Minibinder mutants against a Brachyspira PTS sugar transporter

The binder covered a stretch of strands and neighboring loops on the Brachyspira PTS sugar transporter subunit IIABC, a surface that combined a pair of arginines, several acidic side chains and a nonpolar patch.

Target sequence: MELNYKELATKIIELVGKENISSVSHCATRLRLIVKDKNKVNVPEIEKLEKVNGIFFDAGQYQIILGEKITKYIFNEISNMGYTII

Starting minibinder, 94 residues: GKEVSKAFLILDARNYEVPVISFDDDKDDLTVRITADQFDRLLTAKKAWLAVNFLNNPDQDWDVPLRNPGGYNFEHKYDSSEDSYLLKVNLSAN

Backbone model:
Amino acid sequence: MELNYKELATKIIELVGKENISSVSHCATRLRLIVKDKNKVNVPEIEKLEKVNGIFFDAGQYQIILGEKITKYIFNEISNMGYTII
Amino acid sequence: GKEVSKAFLILDARNYEVPVISFDDDKDDLTVRITADQFDRLLTAKKAWLAVNFLNNPDQDWDVPLRNPGGYNFEHKYDSSEDSYLLKVNLSAN
């Protein structure tokens, strides 16, 4: 199955909660999300996503490990959806 | 240089904070300690990563796969006194 970045980005946003996101950023290997309520994020379902290598909360952010190859492409798809970008 | 604050063993997307034993900033070699049970799970996990957080420099945070098509991306040494493994991982070799 060929990777669809828009589809993965959409799944991540849905599982974090479209209205729960305050801002999105990234480092080289991780998507980073500041959320309104950390307890509303569906962590177990995010962990099951094939291209997600890990998720944890630290330094006031959810951090989703996507790896160097795809992180910026997922971030770009989320940026195209109109979320606050930092 | 940069200083490691935390390291996490990531096995099939679940994370386990693991002790940092040493970090050689010149070579980007990080040594962590994992339990024998964690090592056994590492050998059979479909996804195995090491997530590294640096002190005061989150832009430097880095994640490396512990398995590549050519084999494992780490050196290891068993420590019988603690029934554990020291894993040495080069952070630049991903």

All structures and binding outcomes here were predicted from models of the interface, and none was measured. Each mutant of the binder was compared with the parent sequence, meaning the best design up to that point.

1. D61I replaced a loop aspartate that formed salt bridges with target Arg30 and Arg32. With this mutation applied, binding was presumably reduced. The mutant could not be placed reliably on the target, so the cause was uncertain, but a branched, wholly nonpolar side chain may have suited this polar site poorly.

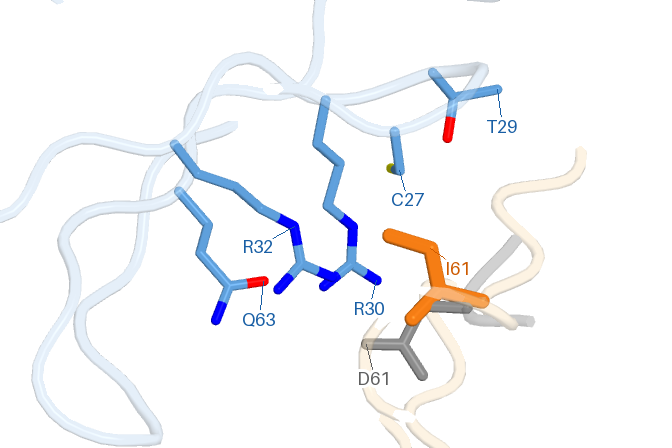
D61I near target Arg30 and Arg32, with the old side chain gray, the new one orange and target residues blue. Throughout, dashed lines are the polar contacts of just the one model drawn; the discussion ignores those that don't recur across predictions.

2. N15S shortened a strand 2 residue that only grazed target Ile55 and Phe56. On this prediction, it would make binding stronger, and the mutant became the parent sequence. Ser15 rested against Phe56, and binder Ala13 gained a backbone-to-backbone hydrogen bond with Ile55. The smaller side chain probably let the two backbones approach.

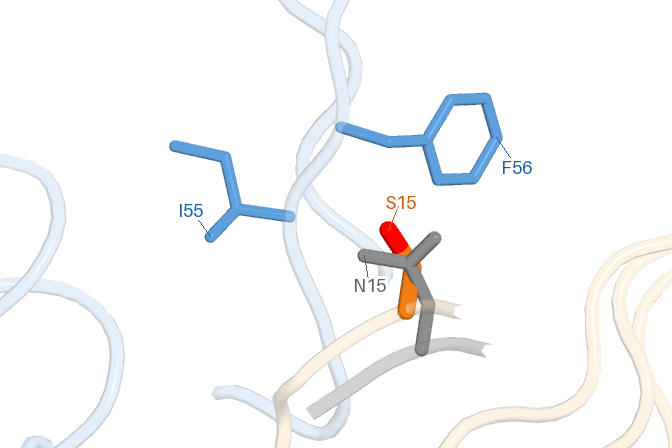
N15S beside target Ile55 and Phe56.

3. A13Y enlarged the loop alanine that touched target Glu47 and bonded to the target backbone at Ile55. The predicted advantage went to the parent sequence by a wide margin. Tyr13 reached target Glu47 and Lys48 but lost the backbone bond, suggesting that its ring held the chains apart.

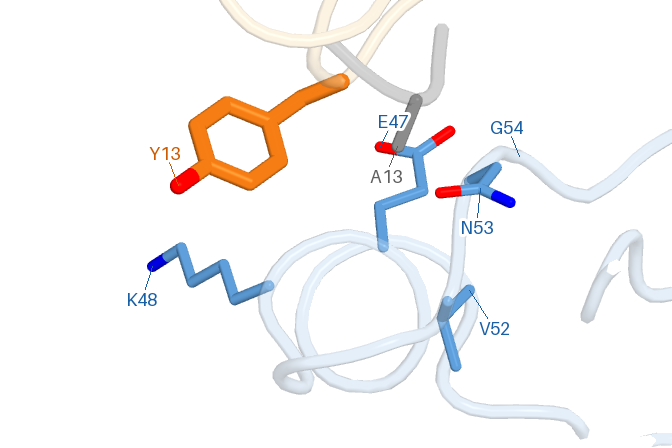
A13Y with target Glu47, Lys48 and Val52.

4. D61Y put an aromatic ring in place of the aspartate paired with target Arg30 and Arg32. Computed affinity was about maintained, and the parent sequence stayed. Tyr61 lay against target Cys27 and Arg30 and hydrogen-bonded to the Ala28 backbone, while binder Arg14 gained a salt bridge with target Glu47. These contacts may have offset the lost charge pairs.

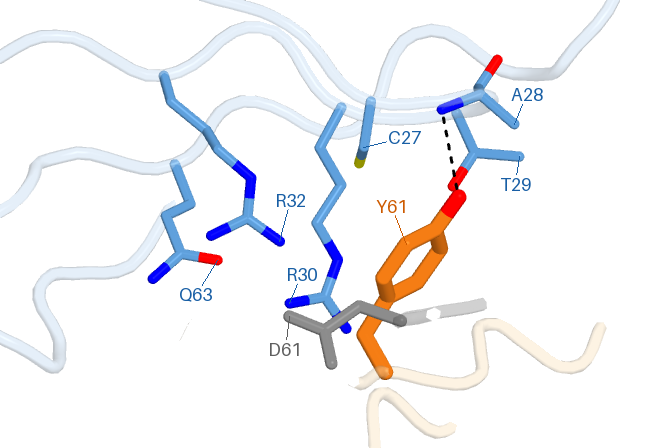
D61Y among target Cys27, Ala28, Arg30 and Arg32.

5. D61R reversed the charge of the same loop residue, which faced target Arg30 and Arg32. With it applied, predicted binding was greatly reduced. Arg61 hydrogen-bonded to target Gln63 but brought its positive charge close to both arginines, and repulsion likely outweighed the new bond.

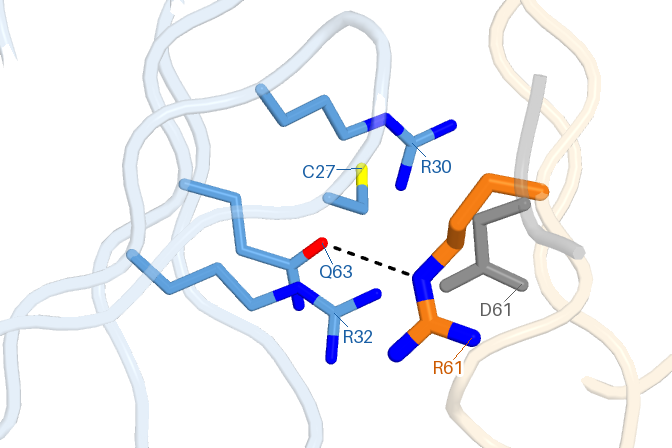
D61R with target Arg30, Arg32 and Gln63.

6. S15M lengthened the strand 2 serine lying against target Phe56. As modelled, it would make binding weaker. Met15 still met Phe56, but binder Ala51 lost that ring, binder Phe8 lost target Asp58, and binder Ala13 lost its backbone bond. The extra bulk apparently disturbed the surrounding fit.

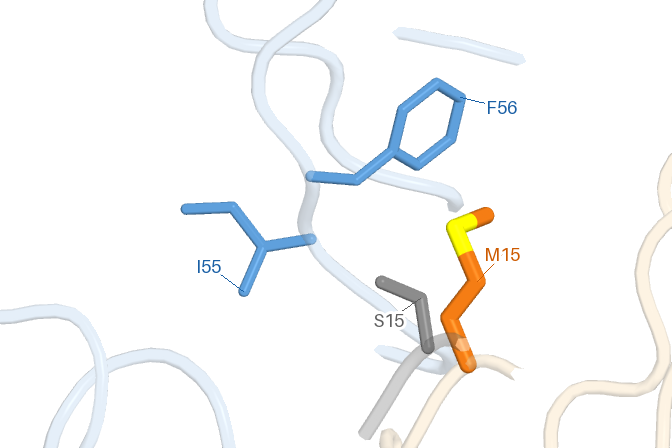
S15M beside target Ile55 and Phe56.

7. D63Y removed a strand 6 aspartate that hydrogen-bonded to target Thr29, formed a salt bridge with Arg30 and touched Ile65. The parent sequence held a large predicted advantage. No dependable binding arrangement emerged, plausibly because tyrosine could not reproduce the compact carboxylate's interactions.

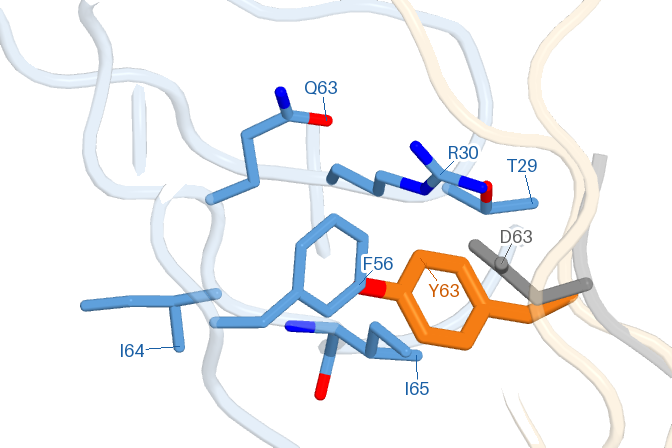
D63Y laid onto the earlier design's pose, near target Thr29, Arg30 and Ile65.

8. D63V placed a small nonpolar residue at that same contact with target Thr29, Arg30 and Ile65. Expected affinity fell sharply relative to the parent sequence, and the binder's placement was again uncertain. With both a small and a large replacement faring badly, lost polar interactions were a likelier cause than size.

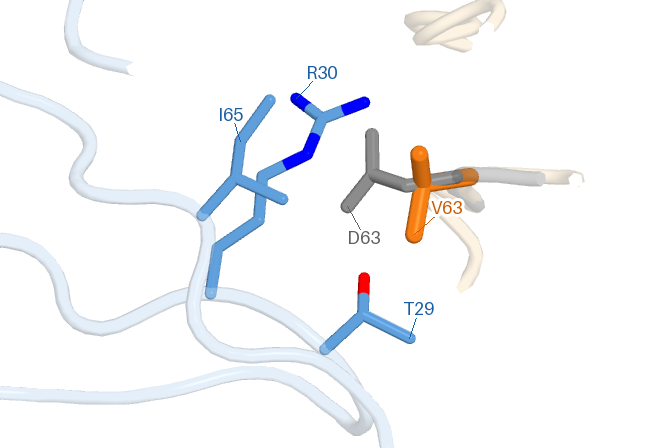
D63V with target Thr29, Arg30 and Ile65.

9. A51E introduced a charge in strand 5, where alanine contacted target Phe56. With this mutation, binding was presumably much reduced. The prediction gave no trustworthy complex, but a long, charged side chain probably lacked both room and access to water against the aromatic ring.

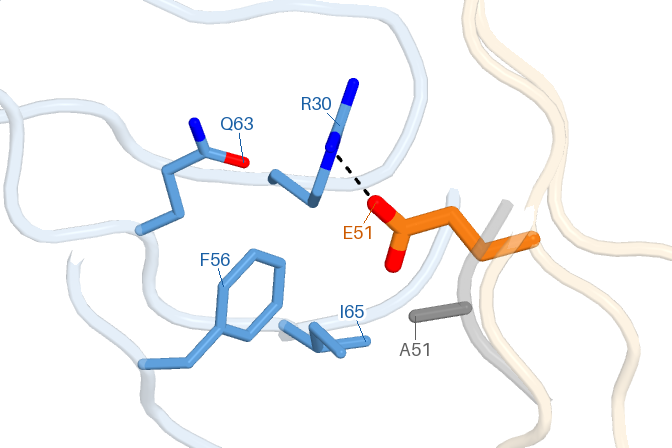
A51E near target Arg30, Phe56 and Ile65.

10. P58Y replaced a loop proline that had only marginal contact with target Cys27 and Arg32. On this prediction, binding would be little different, and the mutation was not kept. Tyr58 leaned on Arg32, a contact that was perhaps too peripheral to matter.

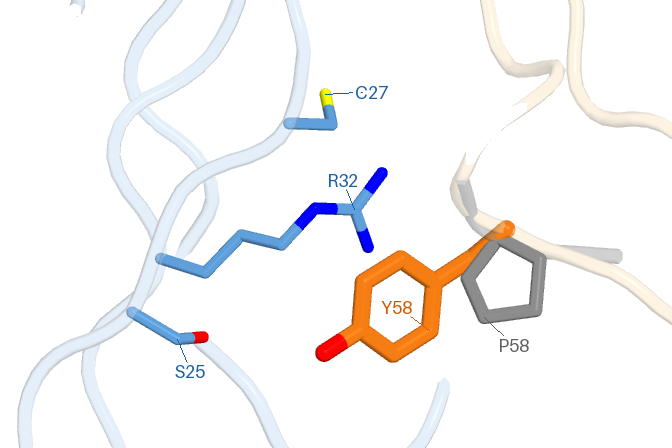
P58Y near target Ser25, Cys27 and Arg32.

11. A13L put a bulky aliphatic residue where the loop alanine met target Glu47 and the Ile55 backbone. The computed comparison strongly favored the parent sequence. Leu13 kept the Glu47 contact without the backbone bond. As with tyrosine, crowding seemed the likely problem.

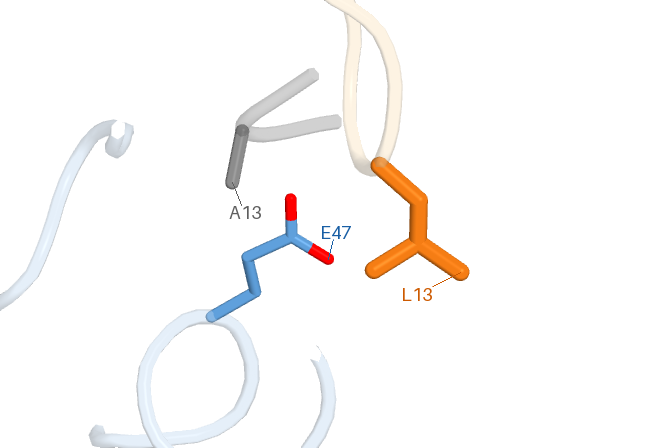
A13L at target Glu47, with the old binder laid onto the new pose.

12. D61N neutralized the loop aspartate that bridged target Arg30 and Arg32. Modelled affinity held roughly level with the parent sequence, which was retained. Asn61 stayed against Arg30, and the backbone of binder Pro58 gained a hydrogen bond to Arg32. Together with tyrosine, this suggested that a neutral side chain with a polar group could stand in for the charge.

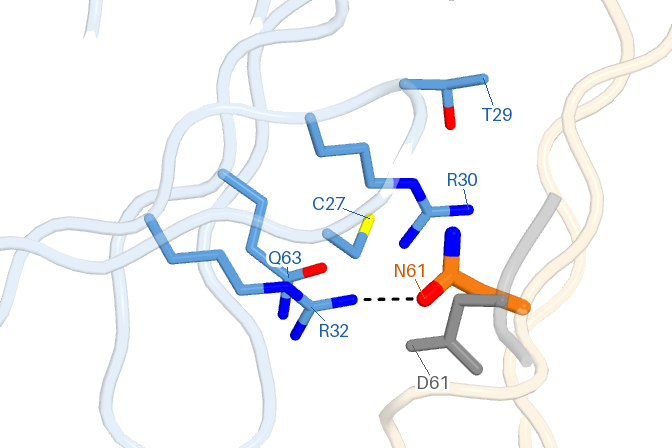
D61N among target Cys27, Arg30 and Arg32.

13. A13T modestly enlarged the alanine next to target Glu47 and Ile55. With it applied, binding was predicted to be reduced. Thr13 touched Glu47 but also lacked the backbone bond. The penalty was milder than for leucine or tyrosine, consistent with a size limit in this loop.

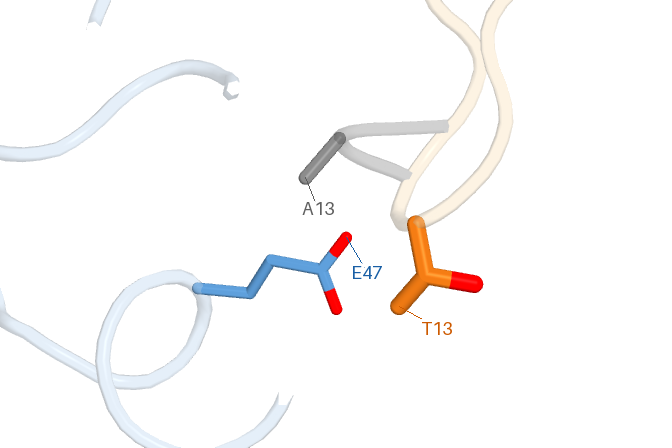
A13T at target Glu47, with the old binder laid onto the new pose.

14. W62V trimmed a strand 6 tryptophan that lay against target Thr29 and Glu68. On this prediction, it would make binding far stronger, and it was carried forward. Val62 made a backbone hydrogen bond to target Arg30, and binder Ile10 gained contact with target Gly54 and Phe56, although binder Ala13 lost its backbone bond. Exchanging the indole for a small, strand-favoring residue may have let the binder seat better.

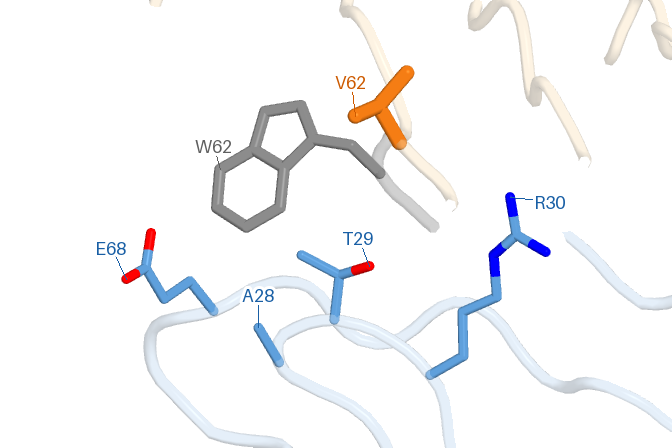
W62V with target Thr29, Arg30 and Glu68.

15. F8V shrank a strand 1 residue that spanned target Phe56 and Asp58. The predicted advantage lay with the parent sequence. Val8 reached only Phe56, and binder Ser15 lost contact with that ring. Valine was probably too short to cover this patch.

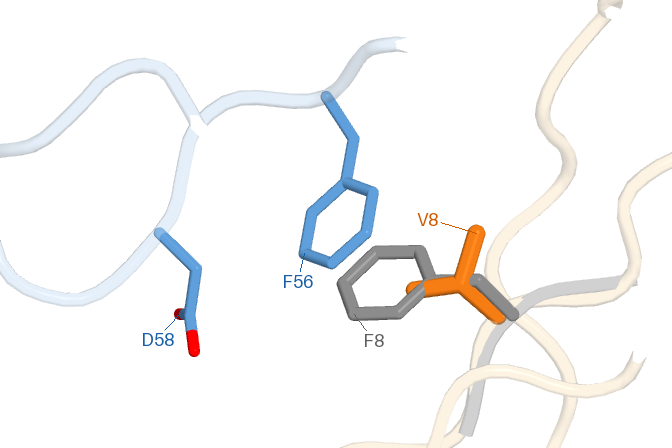
F8V beside target Phe56 and Asp58.

16. N53Y replaced the binder's strand 5 asparagine, which hydrogen-bonded to target Arg30 and Asp58. Computed affinity decreased steeply from that of the parent sequence. Tyr53 kept a bond to Asp58 and pressed against target Arg30 and Phe56, but the Arg30 hydrogen bond disappeared, as did one from binder Ser15 to the target's Ile55 backbone. The ring likely displaced a close polar arrangement.

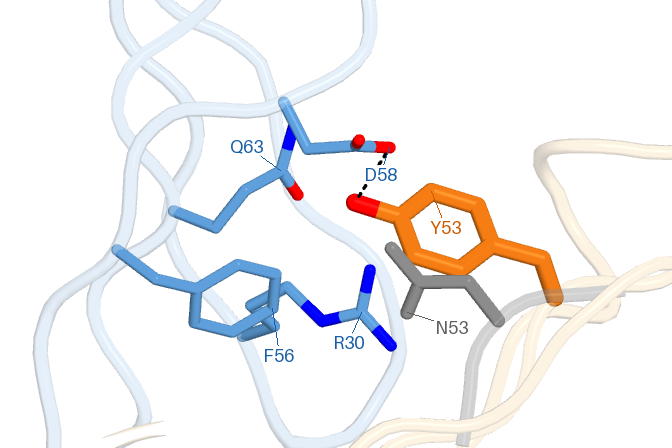
N53Y among target Arg30, Phe56 and Asp58.

17. I10L moved the branch point of a strand 1 side chain resting on target Gly54 and Phe56. With it applied, binding was presumably enhanced, and the mutant became the parent sequence. Leu10 kept both contacts and added target Ile65. Binder Ala13 regained its backbone bond and touched target Val52, while binder Arg14 met target Glu47. Leucine's shape seemingly matched the nonpolar patch better.

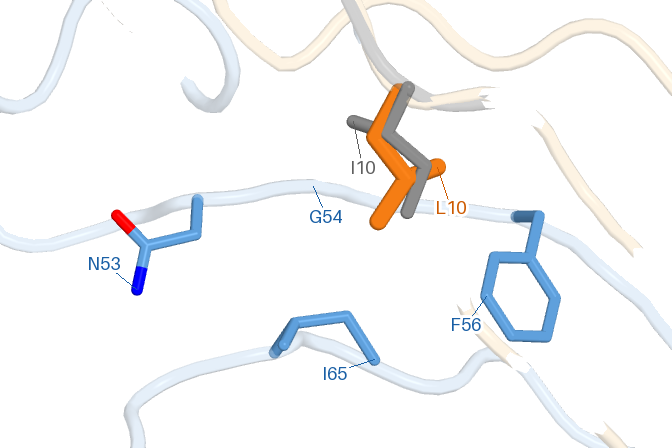
I10L with target Gly54, Phe56 and Ile65.

18. N53T put a shorter polar residue at the strand 5 position bonded to target Arg30 and Asp58. As predicted, binding would be essentially unchanged, so the parent sequence stood. Thr53 bonded only to Arg30, and binder Leu10 lost target Phe56, while binder Trp49 gained a hydrogen bond to the target's own Asn53. These changes may have balanced out.

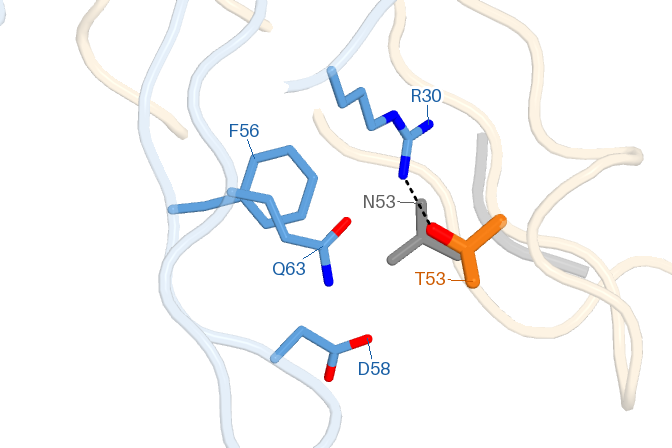
N53T among target Arg30, Phe56 and Asp58.

The best design was mutant 17, which carried N15S, W62V and I10L. It was predicted to bind far better than the start, and its interface was modelled with confidence.

Final sequence: GKEVSKAFLLLDARSYEVPVISFDDDKDDLTVRITADQFDRLLTAKKAWLAVNFLNNPDQDVDVPLRNPGGYNFEHKYDSSEDSYLLKVNLSAN

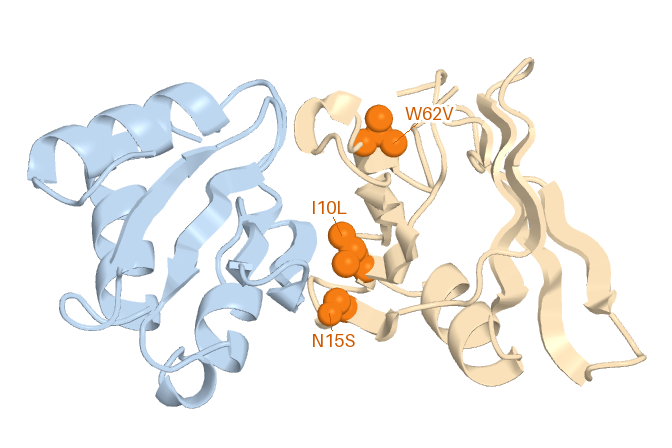
The whole final complex, with the target pale blue, the binder pale orange and the side chains changed by I10L, N15S and W62V as orange spheres.

Around target Arg30, the predictions favored a compact polar network. Binder Asp63 supplied a salt bridge and accepted neither replacement, the backbones of binder Val52 and Val62 added hydrogen bonds, and binder position 53 suited asparagine or threonine. Binder position 61 accepted aspartate, asparagine or tyrosine. Binder Lys6, Lys47 and Trp49 also contacted the target but were never varied.

Around target Phe56 and Ile65, the predictions favored nonpolar cover from binder Phe8, Leu10 and Ala51, with small residues at binder positions 13 and 15 alongside the target's Ile55 backbone. The binder changes to avoid were added bulk at 13, 15 or 53, a shortened side chain at 8, glutamate at 51, and arginine or isoleucine at 61. At position 62, the predictions much preferred a compact valine to tryptophan.